Nanobody design against a Colletotrichum L-fucose mutarotase

Target, from the Colletotrichum graminicola species complex: MTLKGISPVISPDLLKILAQMGQGDEIVLGDAHFPAHSLCPPHVPILRADGITISRLLAGITPLLDLDNSGVPVVMIEPAKNDTYDASVEDDFRFSLKYDGEVAKTDRAAFYGRAKKAYAIVVTGENRKYSSVILKKGASSPYPKRKSNQTSHL

Starting nanobody: QVQLVESGGGSVQAGGSLRLSCAASGYVNGIIIIGWFRQAPGKEREGVAALIAKDDITYYADSVKGRFTVSLDNAKNTVYLQMNSLKPEDTALYYCAASVIIGKEENVVIVRRYWGQGTQVTVSA

Predicted structure:
């Protein structure tokens, strides 16, 4: 479905989810290794974005979703020690989100524990390992202004 | 904190070479990935090359593969970008950027991105 001003990667169902999420709600974009159906309770919506990479989906989501600014709104999985992985994933996501703030990286168990409490899960066609990402929605505010070199308060 | 300072930019004719340097200082032990990005006038910033500090694994944009080489001198905490066979399309402001661990508690690692101020590369036909 195509609407003016809305990226074609955003399905009607995803658009509905993004509009319905409140401040503090989280959405998960799962890579090909993310076990959405076995992990999440039946009431958590699972949307499909087959054949769409997480970076492309993030670029479509970015103008539609305000990220939380009271904590760290971007959460990824810390790669296992001694595993090979594509280190460019974080950079790709930062550029797609236009996000220069902090990123939290957790072990897989902690990530999964957080993800199953999400407002919604999107299954994507992303093949790179450790590419699943959680986004936390913030308060809606007028855009487009966003500082690129924000000081983080930890 | 981490400070990144680029140098080595300039003007060169097509087919020429330049070597960019990015000197890192401050809390350099926390750097996990360091790389080069570029932004041409009127275009979005794009990744050029990146290096995982621990393993010396490198990544390149398709547009620069075979022409550019990223490397690290650990003794000087300096990353280099050797740019060969330069084309007018490579004209851009080149930035060094690093992802740095700034906090570590139990099962959570906090990563912050730092940017240099950029160095101009101009390639004339």
């Amino acid at each position: 479905m195509t609407l003016k001003g809305i990226s074609p990667v955003i399905s009607p169902d995803l658009l509905k989810i993004l509009a319905q999420m409140g401040q503090g709600d989280e959405i998960v974009l799962g890579d090909a290794h993310f076990p959405a159906h076995s992990l999440c309770p039946p009431h958590v919506p699972i949307l499909r974005a087959d054949g769409i990479t997480i970076s492309r989906l993030l670029a479509g989501i970015t103008p539609l979703l305000d990220l939380d600014n009271s904590g760290v709104p971007v959460v990824m999985i810390e790669p296992a020690k001694n595993d090979t992985y594509d280190a460019s994933v974080e950079d790709d996501f930062r550029f797609s989100l236009k996000y220069d703030g902090e990123v939290a990286k957790t072990d897989r168990a902690a990530f999964y524990g957080r993800a199953k409490k999400a407002y919604a899960i999107v299954v994507t066609g992303e093949n790179r390992k450790y590419s699943s990402v959680i986004l936390k929605k913030g308060a809606s505010s007028p855009y487009p202004k966003r500082k690129s070199n924000q000081t983080s308060h930890l | 904190q981490v400070q990144l300072v680029e140098s080595g930019g300039g003007s060169v004719q097509a087919g020429g070479s330049l070597r960019l340097s990015c000197a890192a200082s401050g809390y350099v032990n926390g750097i996990i990935i360091i790389g080069w990005f570029r932004q041409a006038p009127g275009k979005e910033r794009e990744g050029v090359a990146a290096l995982i500090a621990k393993d010396d694994i490198t990544y390149y944009a398709d547009s620069v593969k075979g022409r550019f080489t990223v490397s690290l001198d650990n003794a000087k905490n300096t990353v280099y970008l050797q740019m060969n066979s330069l084309k007018p399309e490579d004209t851009a402001l080149y930035y060094c950027a690093a992802s740095v661990i700034i906090g570590k508690e139990e099962n959570v690692v906090i990563v912050r991105r730092y940017w240099g101020q950029g160095t101009q590369v101009t390639v004339s036909a």

The site lies mainly between target E78 and A110. At the start, the binder's CDR3 pairs backbone to backbone with target V103, K105 and D107, its CDR2 sits near the loop bearing Y85 and A87, and its S99 and R113 face an acidic helix carrying E90 and D91. Numbering is sequential along each chain, not by an antibody scheme. All structures here are models, and every binding outcome is a prediction drawn from them.

Trial 1 combines I33L, S99K and V111S, and is predicted to diminish binding greatly. Originally, binder I33 rests on target A87, S99 hydrogen-bonds to target E90, and V111 pairs with target V103 while touching K105. The variant has no reliable placement, so the cause cannot be traced. The starting design remains the current lead.

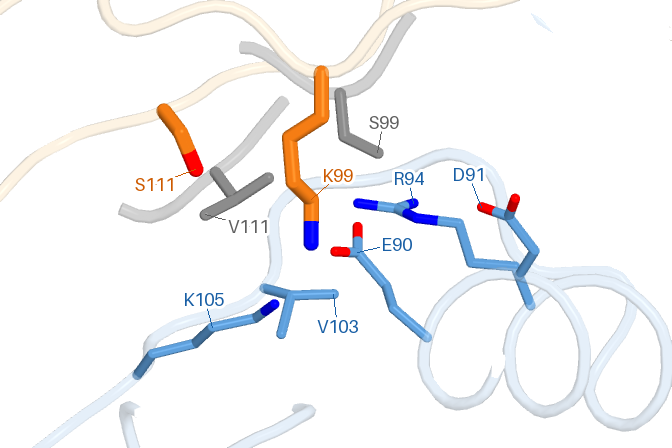
V111S and S99K, overlaid on the earlier pose, with old side chains gray, new ones orange and target E90, D91, R94, V103 and K105 blue. Only one of the repeated predictions is pictured each time, with dashes for its possible hydrogen bonds; a bond that most other predictions lack is treated as absent in the text.

In trial 2, K54R, V108M and V109I are predicted to be helpful. Binder K54 had no lasting contact, whereas R54 forms a salt bridge with target E78, hydrogen-bonds to the P79 backbone and lies against K81. Arginine's broad charged tip plausibly suits this mix of acid and backbone. In CDR3, M108 reaches target A104 as well as T106, and I109 adds packing to its backbone bond with target K105. The credit cannot be divided, and all three enter the current lead.

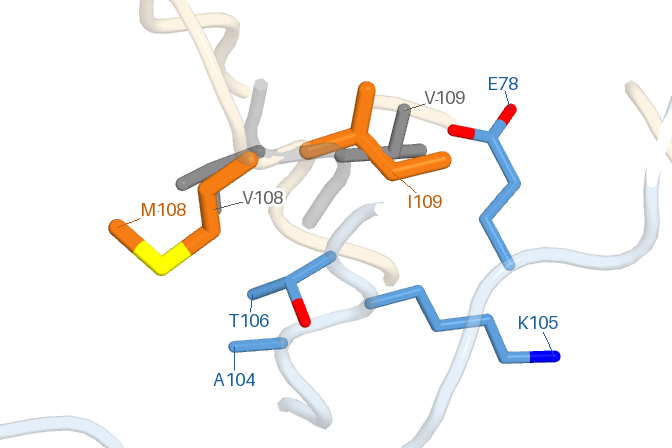
V109I and V108M beside target E78, A104, K105 and T106.

Trial 3 makes R54D and I109V, which are predicted to be harmful. D54 loses the arginine's hold on target E78, P79 and K81, as might be expected of a short acid near a glutamate. V109 keeps the backbone bond to target K105 but gives up the packing. Neither is kept.

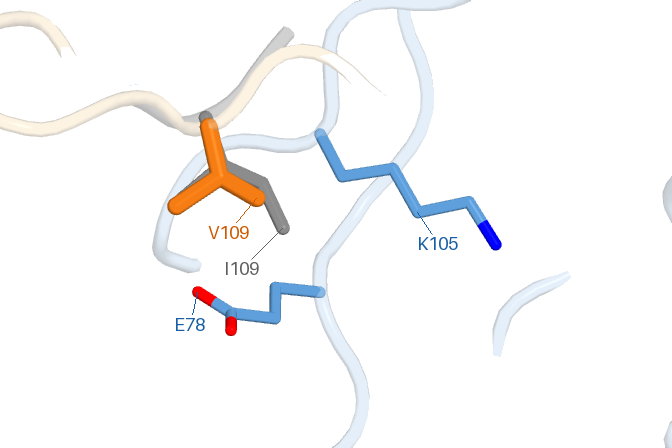
I109V near target E78 and K105.

I33T and S99K, in trial 4, are predicted to boost binding. Binder position 33 only grazes the target's Y85 loop before and after. S99 by now hardly reaches target E90, while K99 forms salt bridges with E90 and D91 and hydrogen-bonds to the A87 backbone. A long, positive side chain seems well matched to these acids, and trial 1 evidently did not rule it out. Both mutations join the current lead.

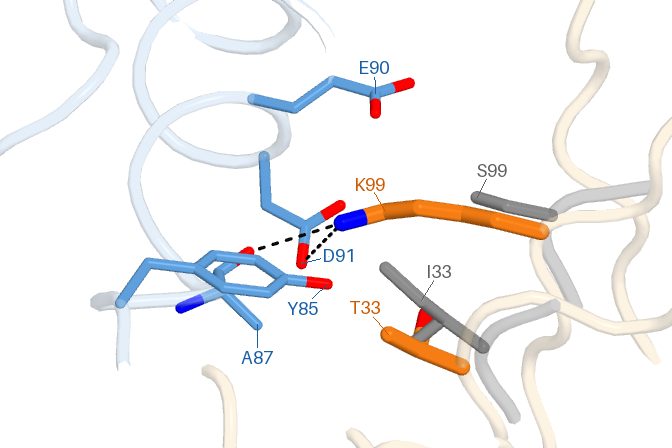
S99K and I33T with target Y85, A87, E90 and D91.

For trial 5, D55N, K99N and R113Q are predicted to be very harmful. Binder K99 and R113 had formed salt bridges across target E90, D91 and D100. Their neutral replacements make little or no contact, N55 loses a faint touch on target N82 and D83, and the binder shifts. Lost charge pairing is the likeliest explanation, and the current lead stands.

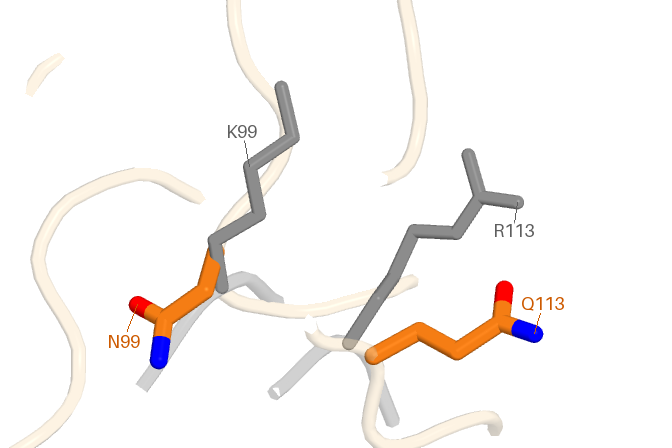
R113Q and K99N, with the old binder overlaid on the new pose and no target residue near enough to draw.

Trial 6 pairs I32L with I52T and is predicted to boost binding greatly. Binder position 32 moves from brushing target Y85 to packing against K105. T52 largely withdraws from target Y85 and A87, where isoleucine had rested, while binder D55 now packs against Y85 and hydrogen-bonds to it. The smaller threonine may let CDR2 settle differently around the tyrosine. The current lead takes both mutations.

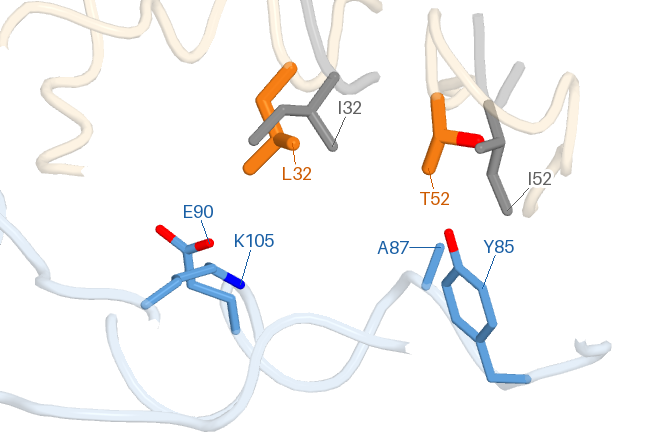
I52T and I32L among target Y85, A87, E90 and K105.

With R54T, Y59F and R112L, trial 7 is predicted to diminish binding sharply. T54 gives up all contact with the target's E78 to K81 stretch. F59 retains target A87, but loses S88 and, lacking a hydroxyl, the bond to D91. L112 still lies on target E102 but offers it no positive charge. The binder shifts, and its D55 and I57 leave target Y85. The variant is dropped.

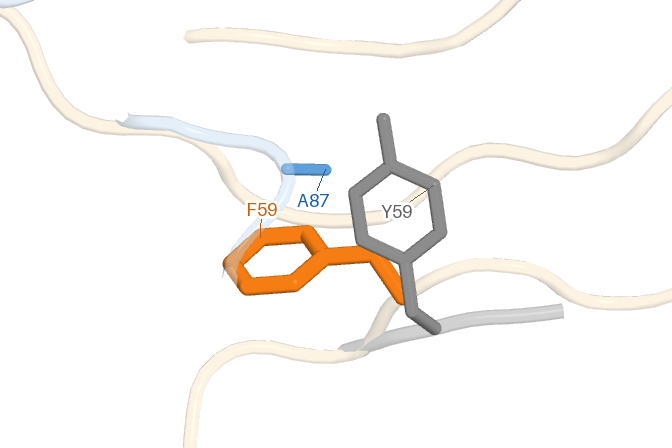
Y59F by target A87, with the old binder overlaid on the new pose.

Trial 8 tests Y59W, V111I and R113Q, a set predicted to be very harmful. W59 trades a hydrogen bond to target D91 for one to D86, and I111 adds packing on target K105. Q113 forfeits the salt bridges to target D91 and D100. As in trial 5, removing this arginine accompanies a large setback, which suggests that the acids outweigh its unfavorable closeness to target R94. Nothing carries forward.

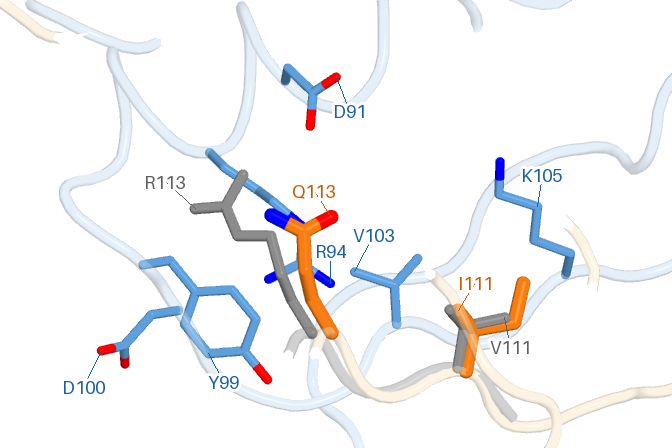
V111I and R113Q amid target D91, R94, Y99, D100, V103 and K105.

A large loss of binding is predicted for K99S, I102V and M108V in trial 9. Each shortens a side chain. S99 hydrogen-bonds to target E90 but cannot replace the lysine's salt bridges, V102 scarcely meets target E102, and V108 keeps target T106 while losing A104. Binder R54 also loses its bonds to the target backbone. The current lead is unchanged.

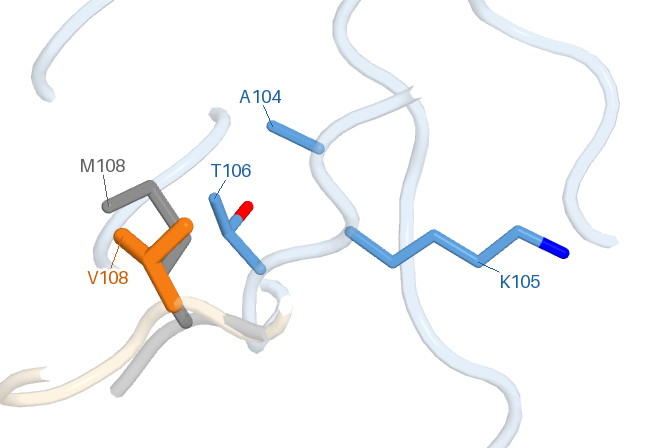
M108V next to target A104, K105 and T106.

In trial 10, Y59I and R112G are predicted to be severely harmful. Binder Y59 had contacted target A87, S88 and D91, and R112 had leaned on target E102. Glycine removes a side chain and may loosen the paired CDR3 strand, but the model finds no dependable pose to confirm this. Both are discarded.

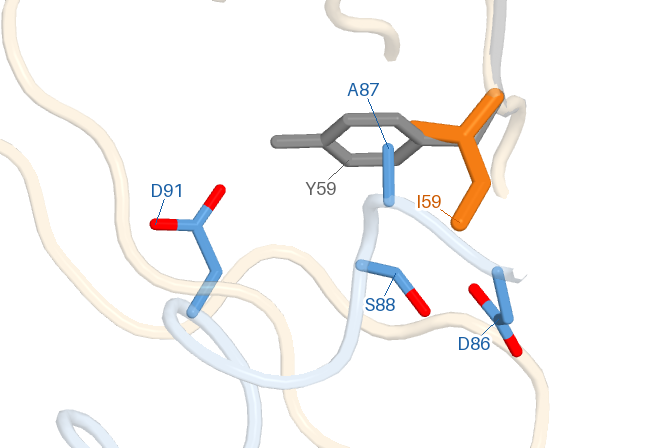
Y59I overlaid on the earlier pose, with target D86, A87, S88 and D91.

Trial 11, with T52I and I102V, is predicted to diminish binding greatly. I52 regains its packing on target Y85 and A87, but binder D55 and I57 lose theirs on Y85, and the D55 hydrogen bond moves to the target N82 backbone. This mirrors trial 6 and supports a small residue at 52, although V102 also weakens contact with target E102. The current lead stays.

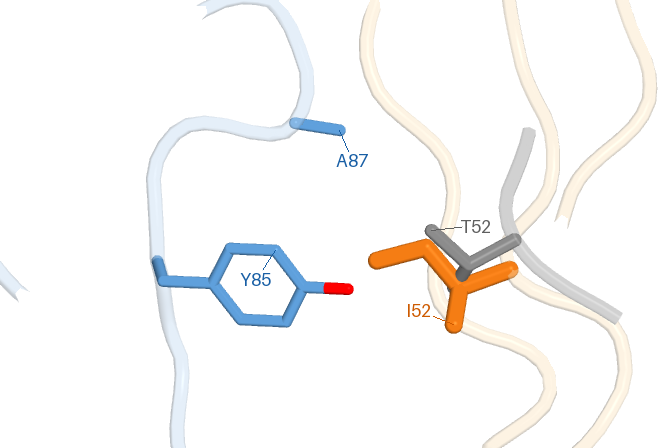
T52I facing target Y85 and A87.

N107Q, I110P and R112G make up trial 12 and are predicted to be very harmful. In the current lead, N107 pairs with the target D107 backbone, I110 nestles against target V72, E102 and A104, and R112 touches target E102. Proline and glycine both tend to destabilize strands, which may be why no trustworthy complex emerges. None is adopted.

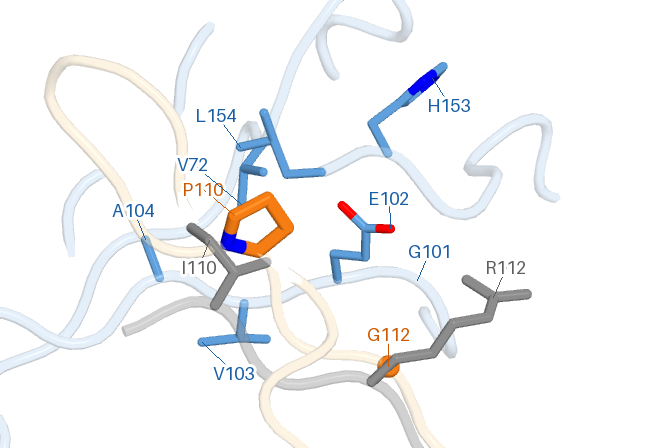
I110P and R112G overlaid on the earlier pose, near target V72, G101, E102, V103 and A104.

Trial 13 brings L32V, Y59V and G103M, together predicted to be harmless, with no clear gain. V32 lets go of target K105, V59 still covers target A87 and S88 without bonding to D91, and binder position 103 stays out of contact. Neither lost interaction appears essential, so the setbacks in trials 7, 8 and 10 may owe more to the mutations accompanying those at 59. The current lead is retained.

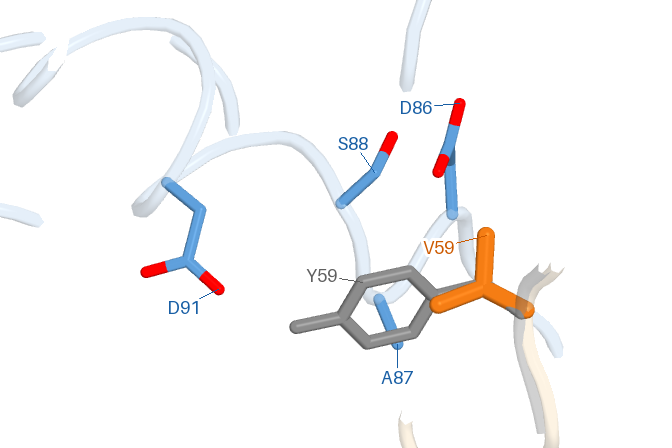
Y59V alongside target D86, A87, S88 and D91.

For L32Y and I57P in trial 14, binding is predicted to diminish steeply. Y32 keeps target K105 and adds a hydrogen bond to E78. However, P57 abandons target Y85, as does binder D55. Proline may distort CDR2 at a cost that the new bond cannot repay. The pair is set aside.

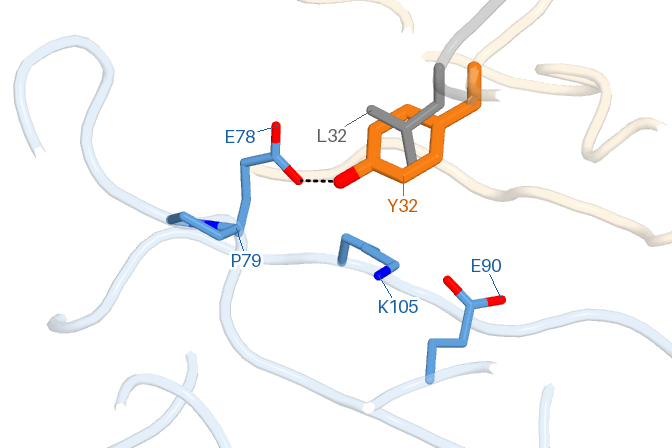
L32Y with target E78, P79, E90 and K105.

Trial 15 introduces R54H and I110L, and is predicted to be harmful. Histidine, shorter and mostly neutral, loses the links to target E78, P79 and A80 and only skims K81. L110 keeps target A104 but misses V72 and E102, suggesting that side-chain shape matters here. Binder D55 again leaves target Y85. Neither mutation is kept.

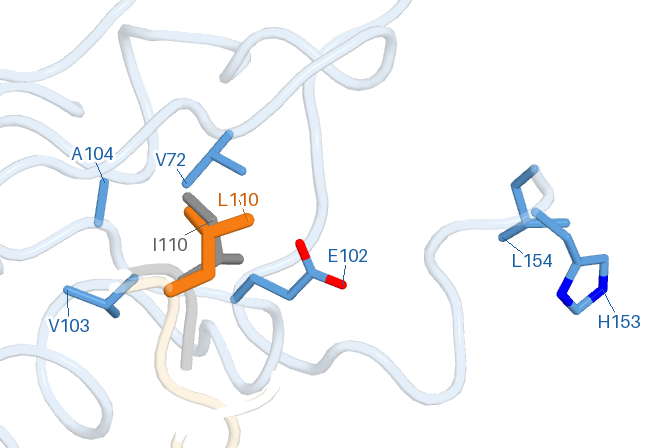
I110L near target V72, E102, V103 and A104.

In trial 16, I57S, G103E and M108V are predicted to diminish binding greatly. S57 no longer covers target Y85, V108 loses target A104, and binder position 103 remains without a steady partner. The binder shifts, breaking the contacts of R54 with target E78 and D55 with target Y85. Reduced nonpolar packing may be responsible, and the current lead holds.

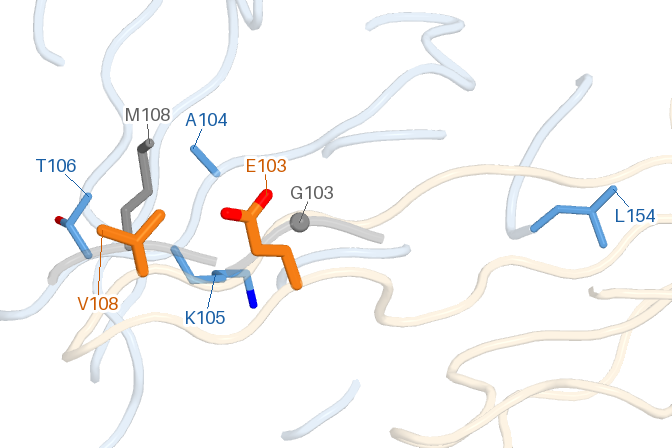
M108V and G103E with target A104, K105, T106 and L154.

The best design overall comes from trial 6 and carries I32L, I33T, I52T, K54R, S99K, V108M and V109I. It is predicted to bind far better than the start, with a confidently modeled interface.

Final nanobody: QVQLVESGGGSVQAGGSLRLSCAASGYVNGILTIGWFRQAPGKEREGVAALTARDDITYYADSVKGRFTVSLDNAKNTVYLQMNSLKPEDTALYYCAAKVIIGKEENMIIVRRYWGQGTQVTVSA

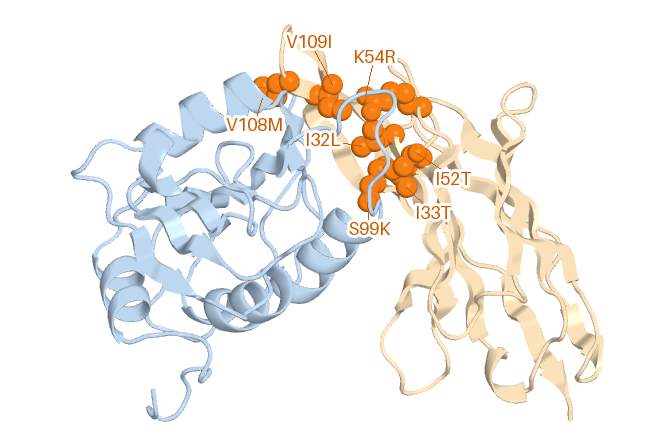
The final complex, with the target pale blue, the binder pale orange and side chains that differ from the start as orange spheres.

For this target, the predictions favor long, positive binder side chains facing its acids: R54 at E78 and the nearby backbone, K99 at E90 and D91, and R113 at D91 and D100. They favor an intact CDR3 strand along target V103 to D107, with sizable nonpolar residues at binder positions 102 and 108 to 110, and R112 beside target E102. Around target Y85, they favor a small residue at binder 52, with D55 and a nonpolar I57 against the ring. Binder positions 32 and 59 appear more tolerant, at least of valine.

The predictions argue against removing those positive charges, trimming the nonpolar contacts, restoring bulk at 52, or placing proline at 57 or 110 or glycine at 112. Because every trial combines mutations, each preference for a single position remains an inference.